The target was the Roadblock/LAMTOR2 domain-containing protein from Nitrososphaera.

Target sequence: MDHASLCKAVAALHGNIQAAVVVSNGEMIARHVRQGVPIPPTTELEKLFMRAEVFVGMTKQSDHLFGRTGYVMTNHEMLDTFIFSIPDNSVLILPIVNPYNHDELLDKVGSLLGVKFGW

Starting minibinder: DDDDDDDDDDEDAFFLAFIYFLDLFDEIFEAKTREEGEDLVDDYRDEFGDLLKLNPDLGRFFKLAVRRVKKIQ

Backbone model:
């Protein structure tokens, strides 16, 4: 599945998903943003994308202890952001607002990515 | 002698390098000139340059910071 199709499929998994974005080497190479969702200014997006890649990179430093890094999640007042490690040093960034079922979301995303999270 | 805890120190240094990289990247957006951004990159390289060679992710991220500095007008 190409990245553009992945973003559309991920965004369709739950109505509260605000966007799905693939970032590689600091660049947004694919996206799907739900209609009506406000988009931060470009410079803020660049910082957020770099932060997402760095969080996954930092987490991977412990892979020798705990196995492969699957994702990083950050909880914010307005939303949660999932940052999935995907092939070729890329990340899939998935902002989602509550309510949603965490395990169900991870199962569905994992199926699209061909991986299992958490077990 | 060579059995000291250098490996443990390197892991701590890597985590610190990742944290300070986030500060570097944010500071680049505040730089008013390309020269200021280049100074920020040089300072990071002076402190963490050996680690950049040892960690492919840090090396890649650092190259992205250098690329971003070249975009400063």
């Amino acid at each position: 599945m190409d990245h553009a199709s992945l973003c559309k499929a991920v965004a369709a998994l739950h109505g509260n998903i605000q966007a799905a974005v693939v970032v590689s080497n600091g660049e947004m190479i694919a996206r799907h943003v739900r209609q009506g969702v406000p988009i931060p200014p470009t410079t803020e997006l660049e910082k957020l994308f770099m932060r997402a890649e760095v969080f996954v990179g930092m987490t991977k430093q412990s892979d020798h202890l705990f196995g492969r890094t699957g994702y990083v999640m950050t909880n914010h007042e307005m939303l949660d952001t999932f940052i999935f490690s995907i092939p070729d040093n890329s990340v899939l960034i998935l902002p989602i607002v509550n309510p949603y079922n965490h395990d169900e979301l991870l199962d569905k995303v994992g199926s699209l990515l061909g991986v299992k999270f958490g077990w | 002698d060579d059995d000291d805890d250098d490996d443990d120190d390197d892991e701590d240094a890597f985590f610190l390098a990742f944290i300070y990289f986030l500060d570097l990247f944010d500071e680049i957006f505040e730089a008013k000139t390309r020269e200021e951004g280049e100074d920020l990159v040089d300072d990071y390289r002076d402190e963490f340059g050996d680690l950049l060679k040892l960690n492919p992710d840090l090396g890649r991220f650092f190259k992205l910071a250098v690329r971003r500095v070249k975009k400063i007008q």

All structures and outcomes described here were computed, and none was measured experimentally.

## Step 1: F61H/L64P

With F61H/L64P, predicted affinity fell sharply below that of the starting design, which remained the running best. In binder helix 3, F61 had rested against target E53 and V54, and L64 against target N25 and M50. The mutant could not be placed reliably on the target. Proline may have disrupted the helix, although its effect could not be separated from that of the more polar histidine.

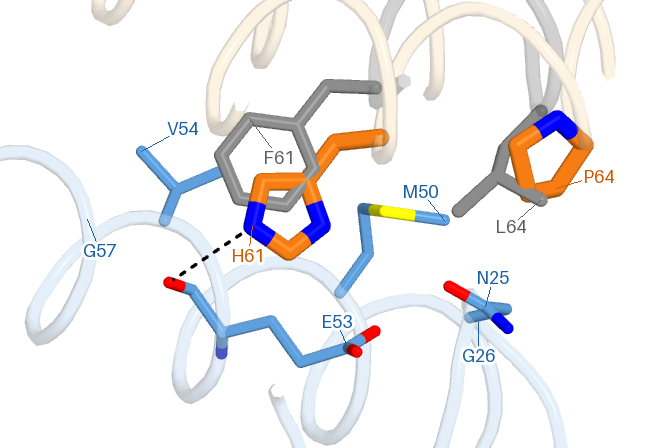
F61H/L64P near target N25, M50, E53 and V54, with old side chains in gray, new ones in orange and target residues in blue. Each close-up shows one of several predicted models, with close polar atoms joined by dashes; the description keeps to bonds found in a majority of the models.

## Step 2: F25R/N55T

The prediction for F25R/N55T was, in short, far worse. F25, in binder helix 1, had lain against target K47 and M50, while the binder's loop residue N55 had hydrogen-bonded to target Q61. No dependable binding arrangement emerged. Arginine plausibly brought an unwelcome positive charge near the target lysine, and threonine may have been too short to keep the hydrogen bond.

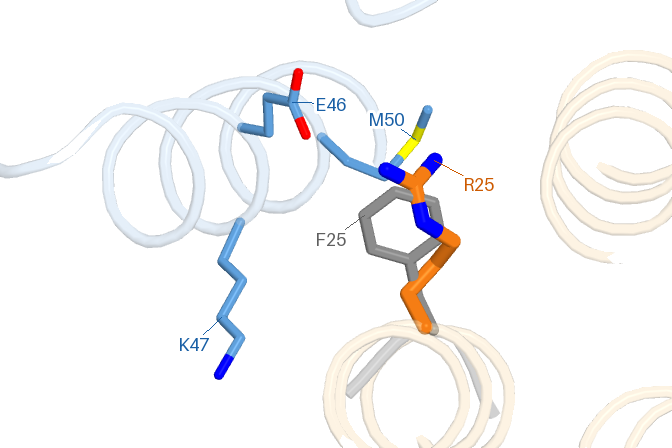
F25R beside target E46, K47 and M50.

## Step 3: L64N/R68A

The L64N/R68A mutant was expected to bind less tightly than the running best. Binder N64 kept the leucine's contacts with target N25 and M50, but A68, a turn further along helix 3, lost the salt bridge to target E46. Removal of that charge pair seemed the likelier cause.

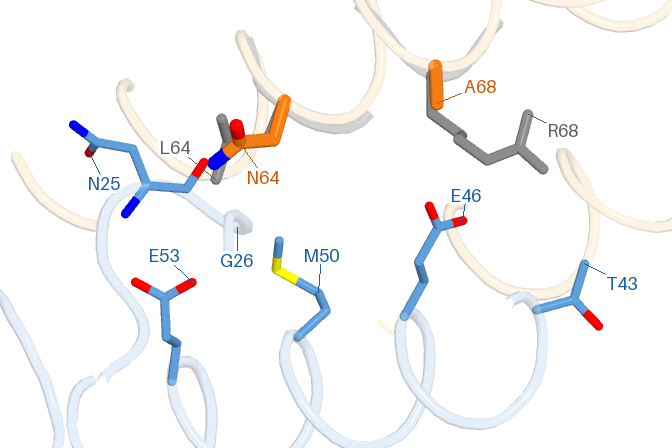
L64N/R68A with target N25, E46 and M50.

## Step 4: D3A/R67K

Predicted affinity stayed essentially flat with D3A/R67K, and the edits were not retained. Binder position 3, in a loop, made no lasting target contact in either form. In helix 3, R67 had formed a salt bridge with target E27 and a hydrogen bond to the backbone of target N25. The lysine only grazed E27, suggesting that the arginine's interactions were dispensable here.

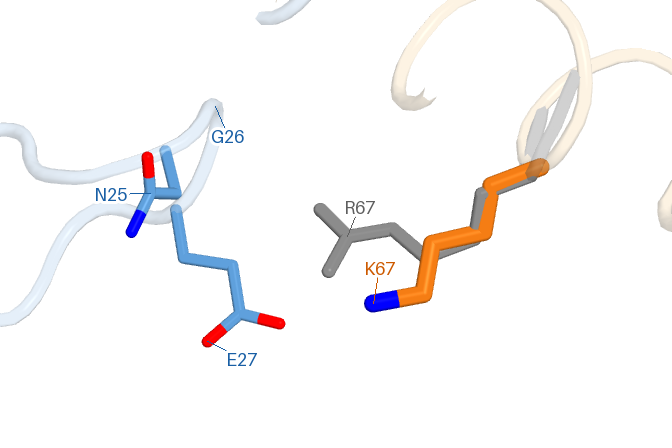
R67K near target N25, G26 and E27.

## Step 5: F18L/R68K

Put briefly, the computed outcome of F18L/R68K was much worse. F18, in binder helix 1, had covered target G57, M58 and Q61; leucine kept the latter two but exchanged G57 for V54. Binder K68 preserved the salt bridge to target E46. A broad ring may fit better over the surface left open by glycine, but these modest contact changes did not explain so large a loss.

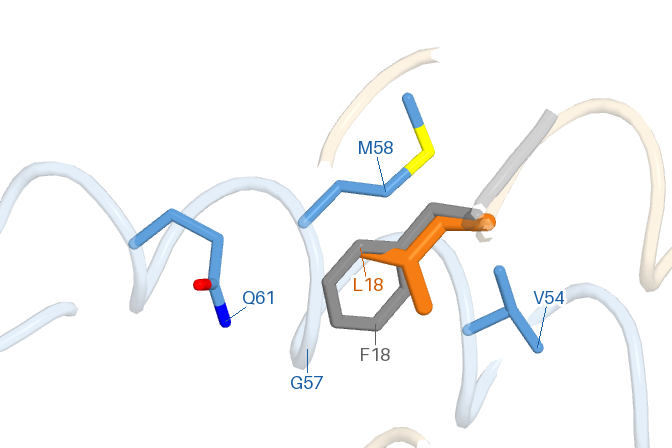
F18L against target V54, G57, M58 and Q61.

## Step 6: L22I/L64H

The L22I/L64H mutant was predicted to bind about as well as the running best and was not carried forward. In binder helix 1, I22 kept the leucine's contact with target V54 but lost that with R51. Binder H64 hydrogen-bonded to the backbone of target N25 and touched target G26 and M50. Position 64 thus appeared to accept a polar residue, though the edits may have offset each other.

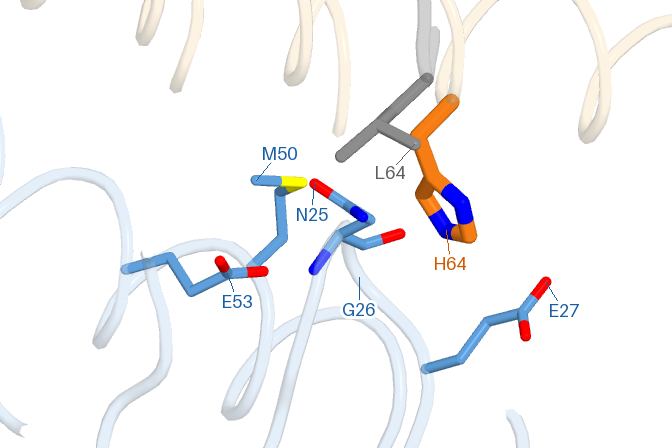
L64H beside target N25, G26 and M50.

## Step 7: F25I/F61H

Modelled affinity went down with F25I/F61H. Binder I25 retained target K47 and M50 and added R51, while H61 stayed against target E53 and V54. Among other shifts, binder E11 gained a hydrogen bond to target H64, but binder F21, L22 and R60 lost interactions with target M50, R51 and N25, respectively. The smaller, more polar ring at 61 may have covered the target valine poorly, although neither edit was isolated.

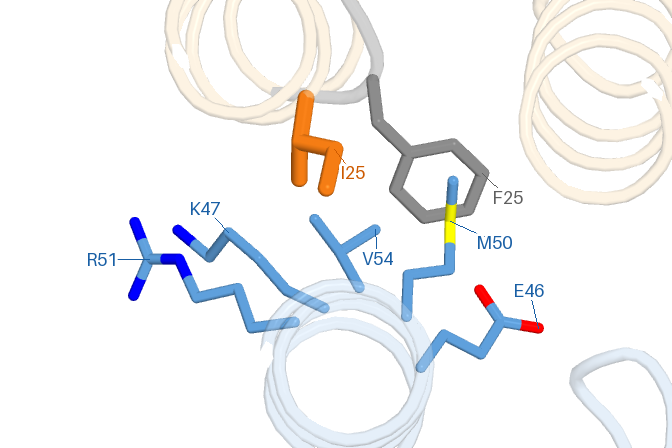
F25I among target K47, M50 and R51.

## Step 8: F18I/D26N/F29Y/F61H

The computed verdict on F18I/D26N/F29Y/F61H was simple: far worse. In binder helix 1, D26 had paired with target R51, and F29 had nestled against target T43, E46 and K47. The mutant's placement was too uncertain to interpret. Neutralizing the aspartate while altering three interface phenylalanines probably disturbed both charge pairing and hydrophobic fit.

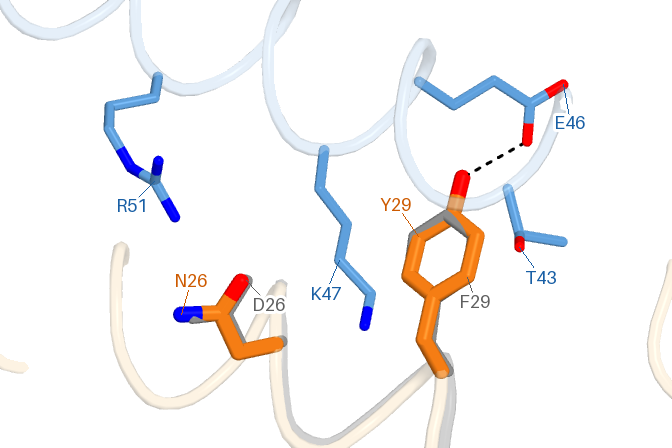
D26N/F29Y near target T43, E46, K47 and R51.

## Step 9: F14R/P56A/D57Y/R67K

The F14R/P56A/D57Y/R67K mutant was expected to bind more tightly than the starting design and became the running best. In binder helix 1, F14 had lacked a stable partner, whereas R14 lay against target Q61 and hydrogen-bonded to it. In helix 3, D57 had only skimmed the target, but Y57 settled onto target G57 and K60. Binder A56, like the proline, made no persistent contact, and K67 kept only the salt bridge to target E27.

Because R67K had appeared in a neutral variant at step 4, the gain more plausibly came from the new contacts or from a steadier helix 3.

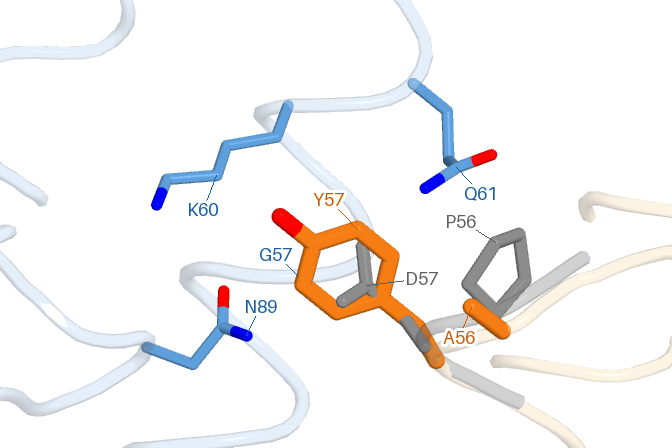
P56A/D57Y near target G57, K60, Q61 and N89.

## Step 10: F25M/F61N

F25M/F61N sent predicted affinity steeply down from the new running best. Both binder phenylalanines had touched target M50, with F25 also reaching target K47 and F61 target E53 and V54. No convincing complex was obtained. A small amide at 61 may have left this largely nonpolar patch uncovered, though the methionine could also have contributed.

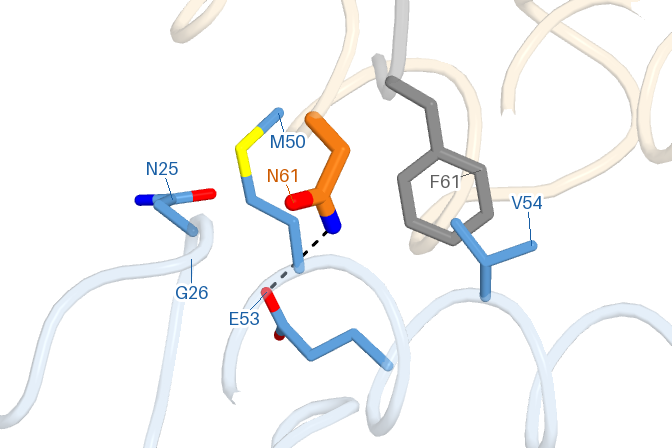
F61N beside target M50, E53 and V54.

## Step 11: F25I/L64T

In a word, the prediction for F25I/L64T was better, and both edits joined the running best. Binder I25 again added target R51 to K47 and M50. T64 preserved the leucine's contacts and hydrogen-bonded to the backbone of target N25, as suits a small polar residue beside a loop. Target M50 gained contact with binder F29 and lost it with F61, while binder R60 moved its hydrogen bond from target N25 to N89. This result cast suspicion on F61H in step 7, although the backgrounds differed.

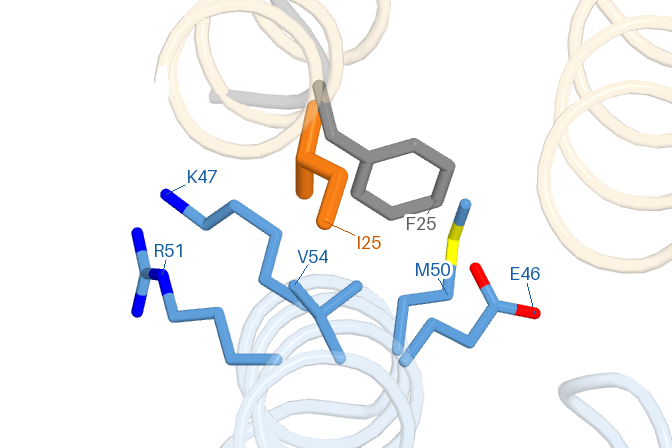
F25I against target K47, M50, R51 and V54.

## Step 12: I25W/F61W

The I25W/F61W mutant was predicted to hold the target less firmly than the running best. Binder W25 hydrogen-bonded to the backbone of target E46 and kept M50 but lost K47 and R51. Binder W61 added target M50 and G57 and a hydrogen bond to E53. However, binder L22 lost target F55, and F29 lost target M50, suggesting that the bulky rings made their contacts at the expense of neighbouring packing.

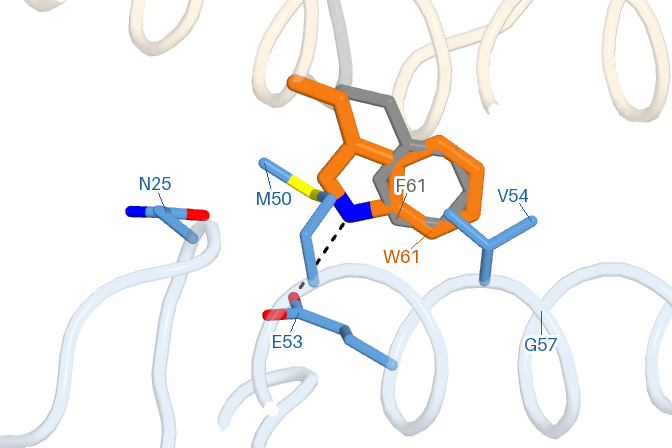
F61W with target M50, E53, V54 and G57.

## Step 13: D26G/R68Y

Computed affinity dropped sharply with D26G/R68Y. The edits removed the binder's charged partners for target R51 and E46, and the mutant had no trustworthy docked position. Losing a salt bridge from each contacting helix was a reasonable explanation, and glycine may also have loosened helix 1.

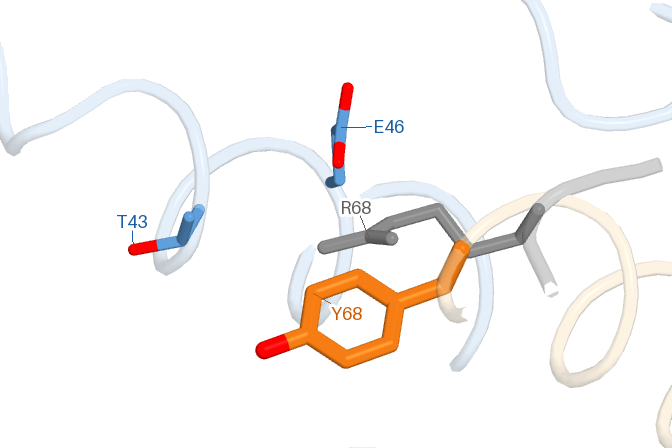
R68Y near target T43 and E46.

## Step 14: I25L/D26N/F29Y/R60I

In sum, I25L/D26N/F29Y/R60I was predicted to be much worse. Binder L25 kept only target M50, and N26 merely brushed target R51. In helix 3, I60 touched target N25 where the arginine had hydrogen-bonded to target N89. Binder Y29 gained a hydrogen bond to target E46 but lost M50, and the salt bridge from binder R68 to E46 disappeared. The tyrosine may have competed for that glutamate, compounding the lost charge pair at position 26.

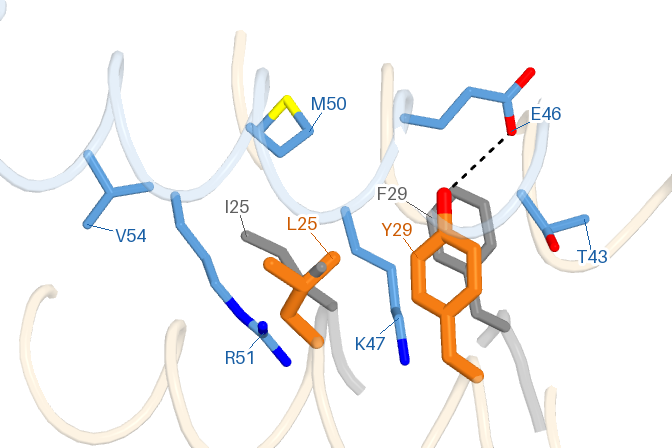
I25L/F29Y among target T43, E46, K47 and M50.

## Step 15: F21M/T64N

The F21M/T64N mutant was expected to bind more strongly than the running best, which it replaced. In binder helix 1, M21 kept target V54 but gave up M50. Binder N64 still touched target N25, without the threonine's hydrogen bond or M50 contact. Among other shifts, binder F61 reached target G57, K67 hydrogen-bonded to the backbone of target N25, and I25 lost target K47. A flexible methionine may have let the helices settle differently, but the contacts did not clearly explain the gain.

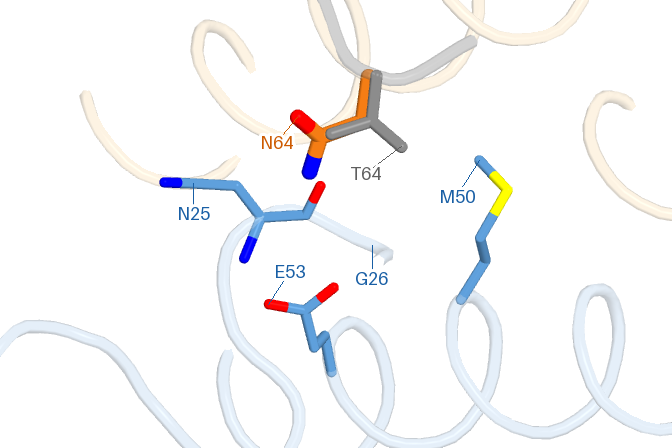
T64N beside target N25, G26 and M50.

## Step 16: R14Q/E30Y

Predicted affinity declined with R14Q/E30Y, leaving the running best unchanged. Both before and after these helix 1 edits, binder position 14 had only marginal contact with target Q61, and position 30 with target K47. Binder I25 lost target R51, and K67 lost its hydrogen bond to target N25, so the cost may have been indirect.

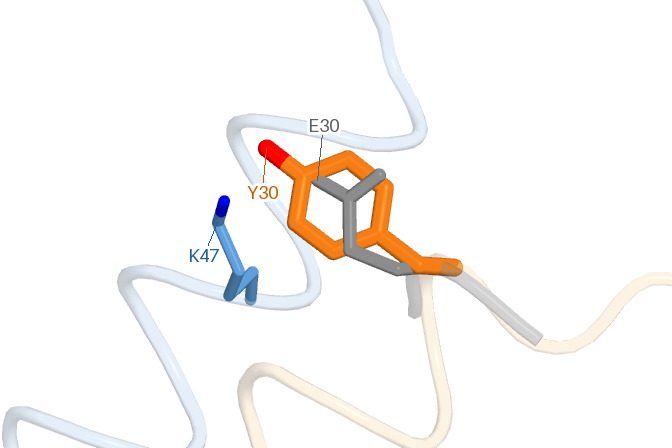
E30Y near target K47.

## The resulting design and the target's preferences

The best design overall came from step 15. It carried F14R/F21M/F25I/P56A/D57Y/L64N/R67K and was predicted to bind far better than the start, with a confidently modelled interface.

Final sequence: DDDDDDDDDDEDARFLAFIYMLDLIDEIFEAKTREEGEDLVDDYRDEFGDLLKLNAYLGRFFKNAVKRVKKIQ

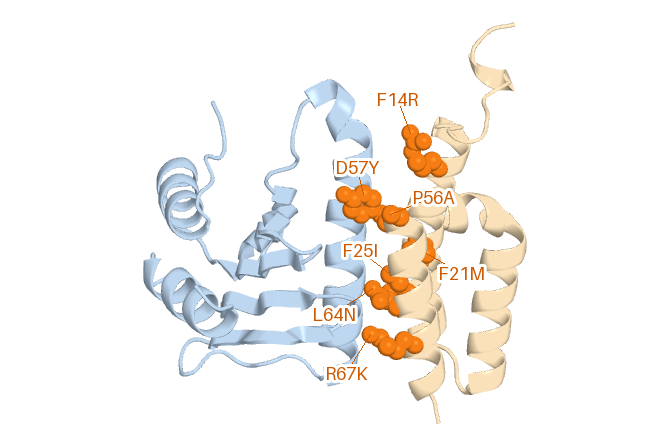
The final complex, with the target in pale blue, the binder in pale orange and side chains differing from the start as orange spheres.

Since edits always came in groups, preferences at single positions remained inferences. The predictions favored a hydrophobic binder face of F18, I19, M21, L22, I25, F29 and F61 along the target's helical surface from T43 to Q61, extended by the ring of binder Y57. Around it, they favored complementary charges, with binder D26 facing target R51, R68 facing target E46 and a basic residue at 67 facing target E27. Binder N55 supplied a hydrogen bond to target Q61, and a small polar residue at 64 suited the target's N25 loop.

The predictions argued against replacing binder F18, F29 or F61, neutralizing D26 or exchanging R68, as every variant that did so fared worse. They also disfavored variants with proline at binder position 64, arginine at 25 or tryptophans at both 25 and 61, even though the last added hydrogen bonds.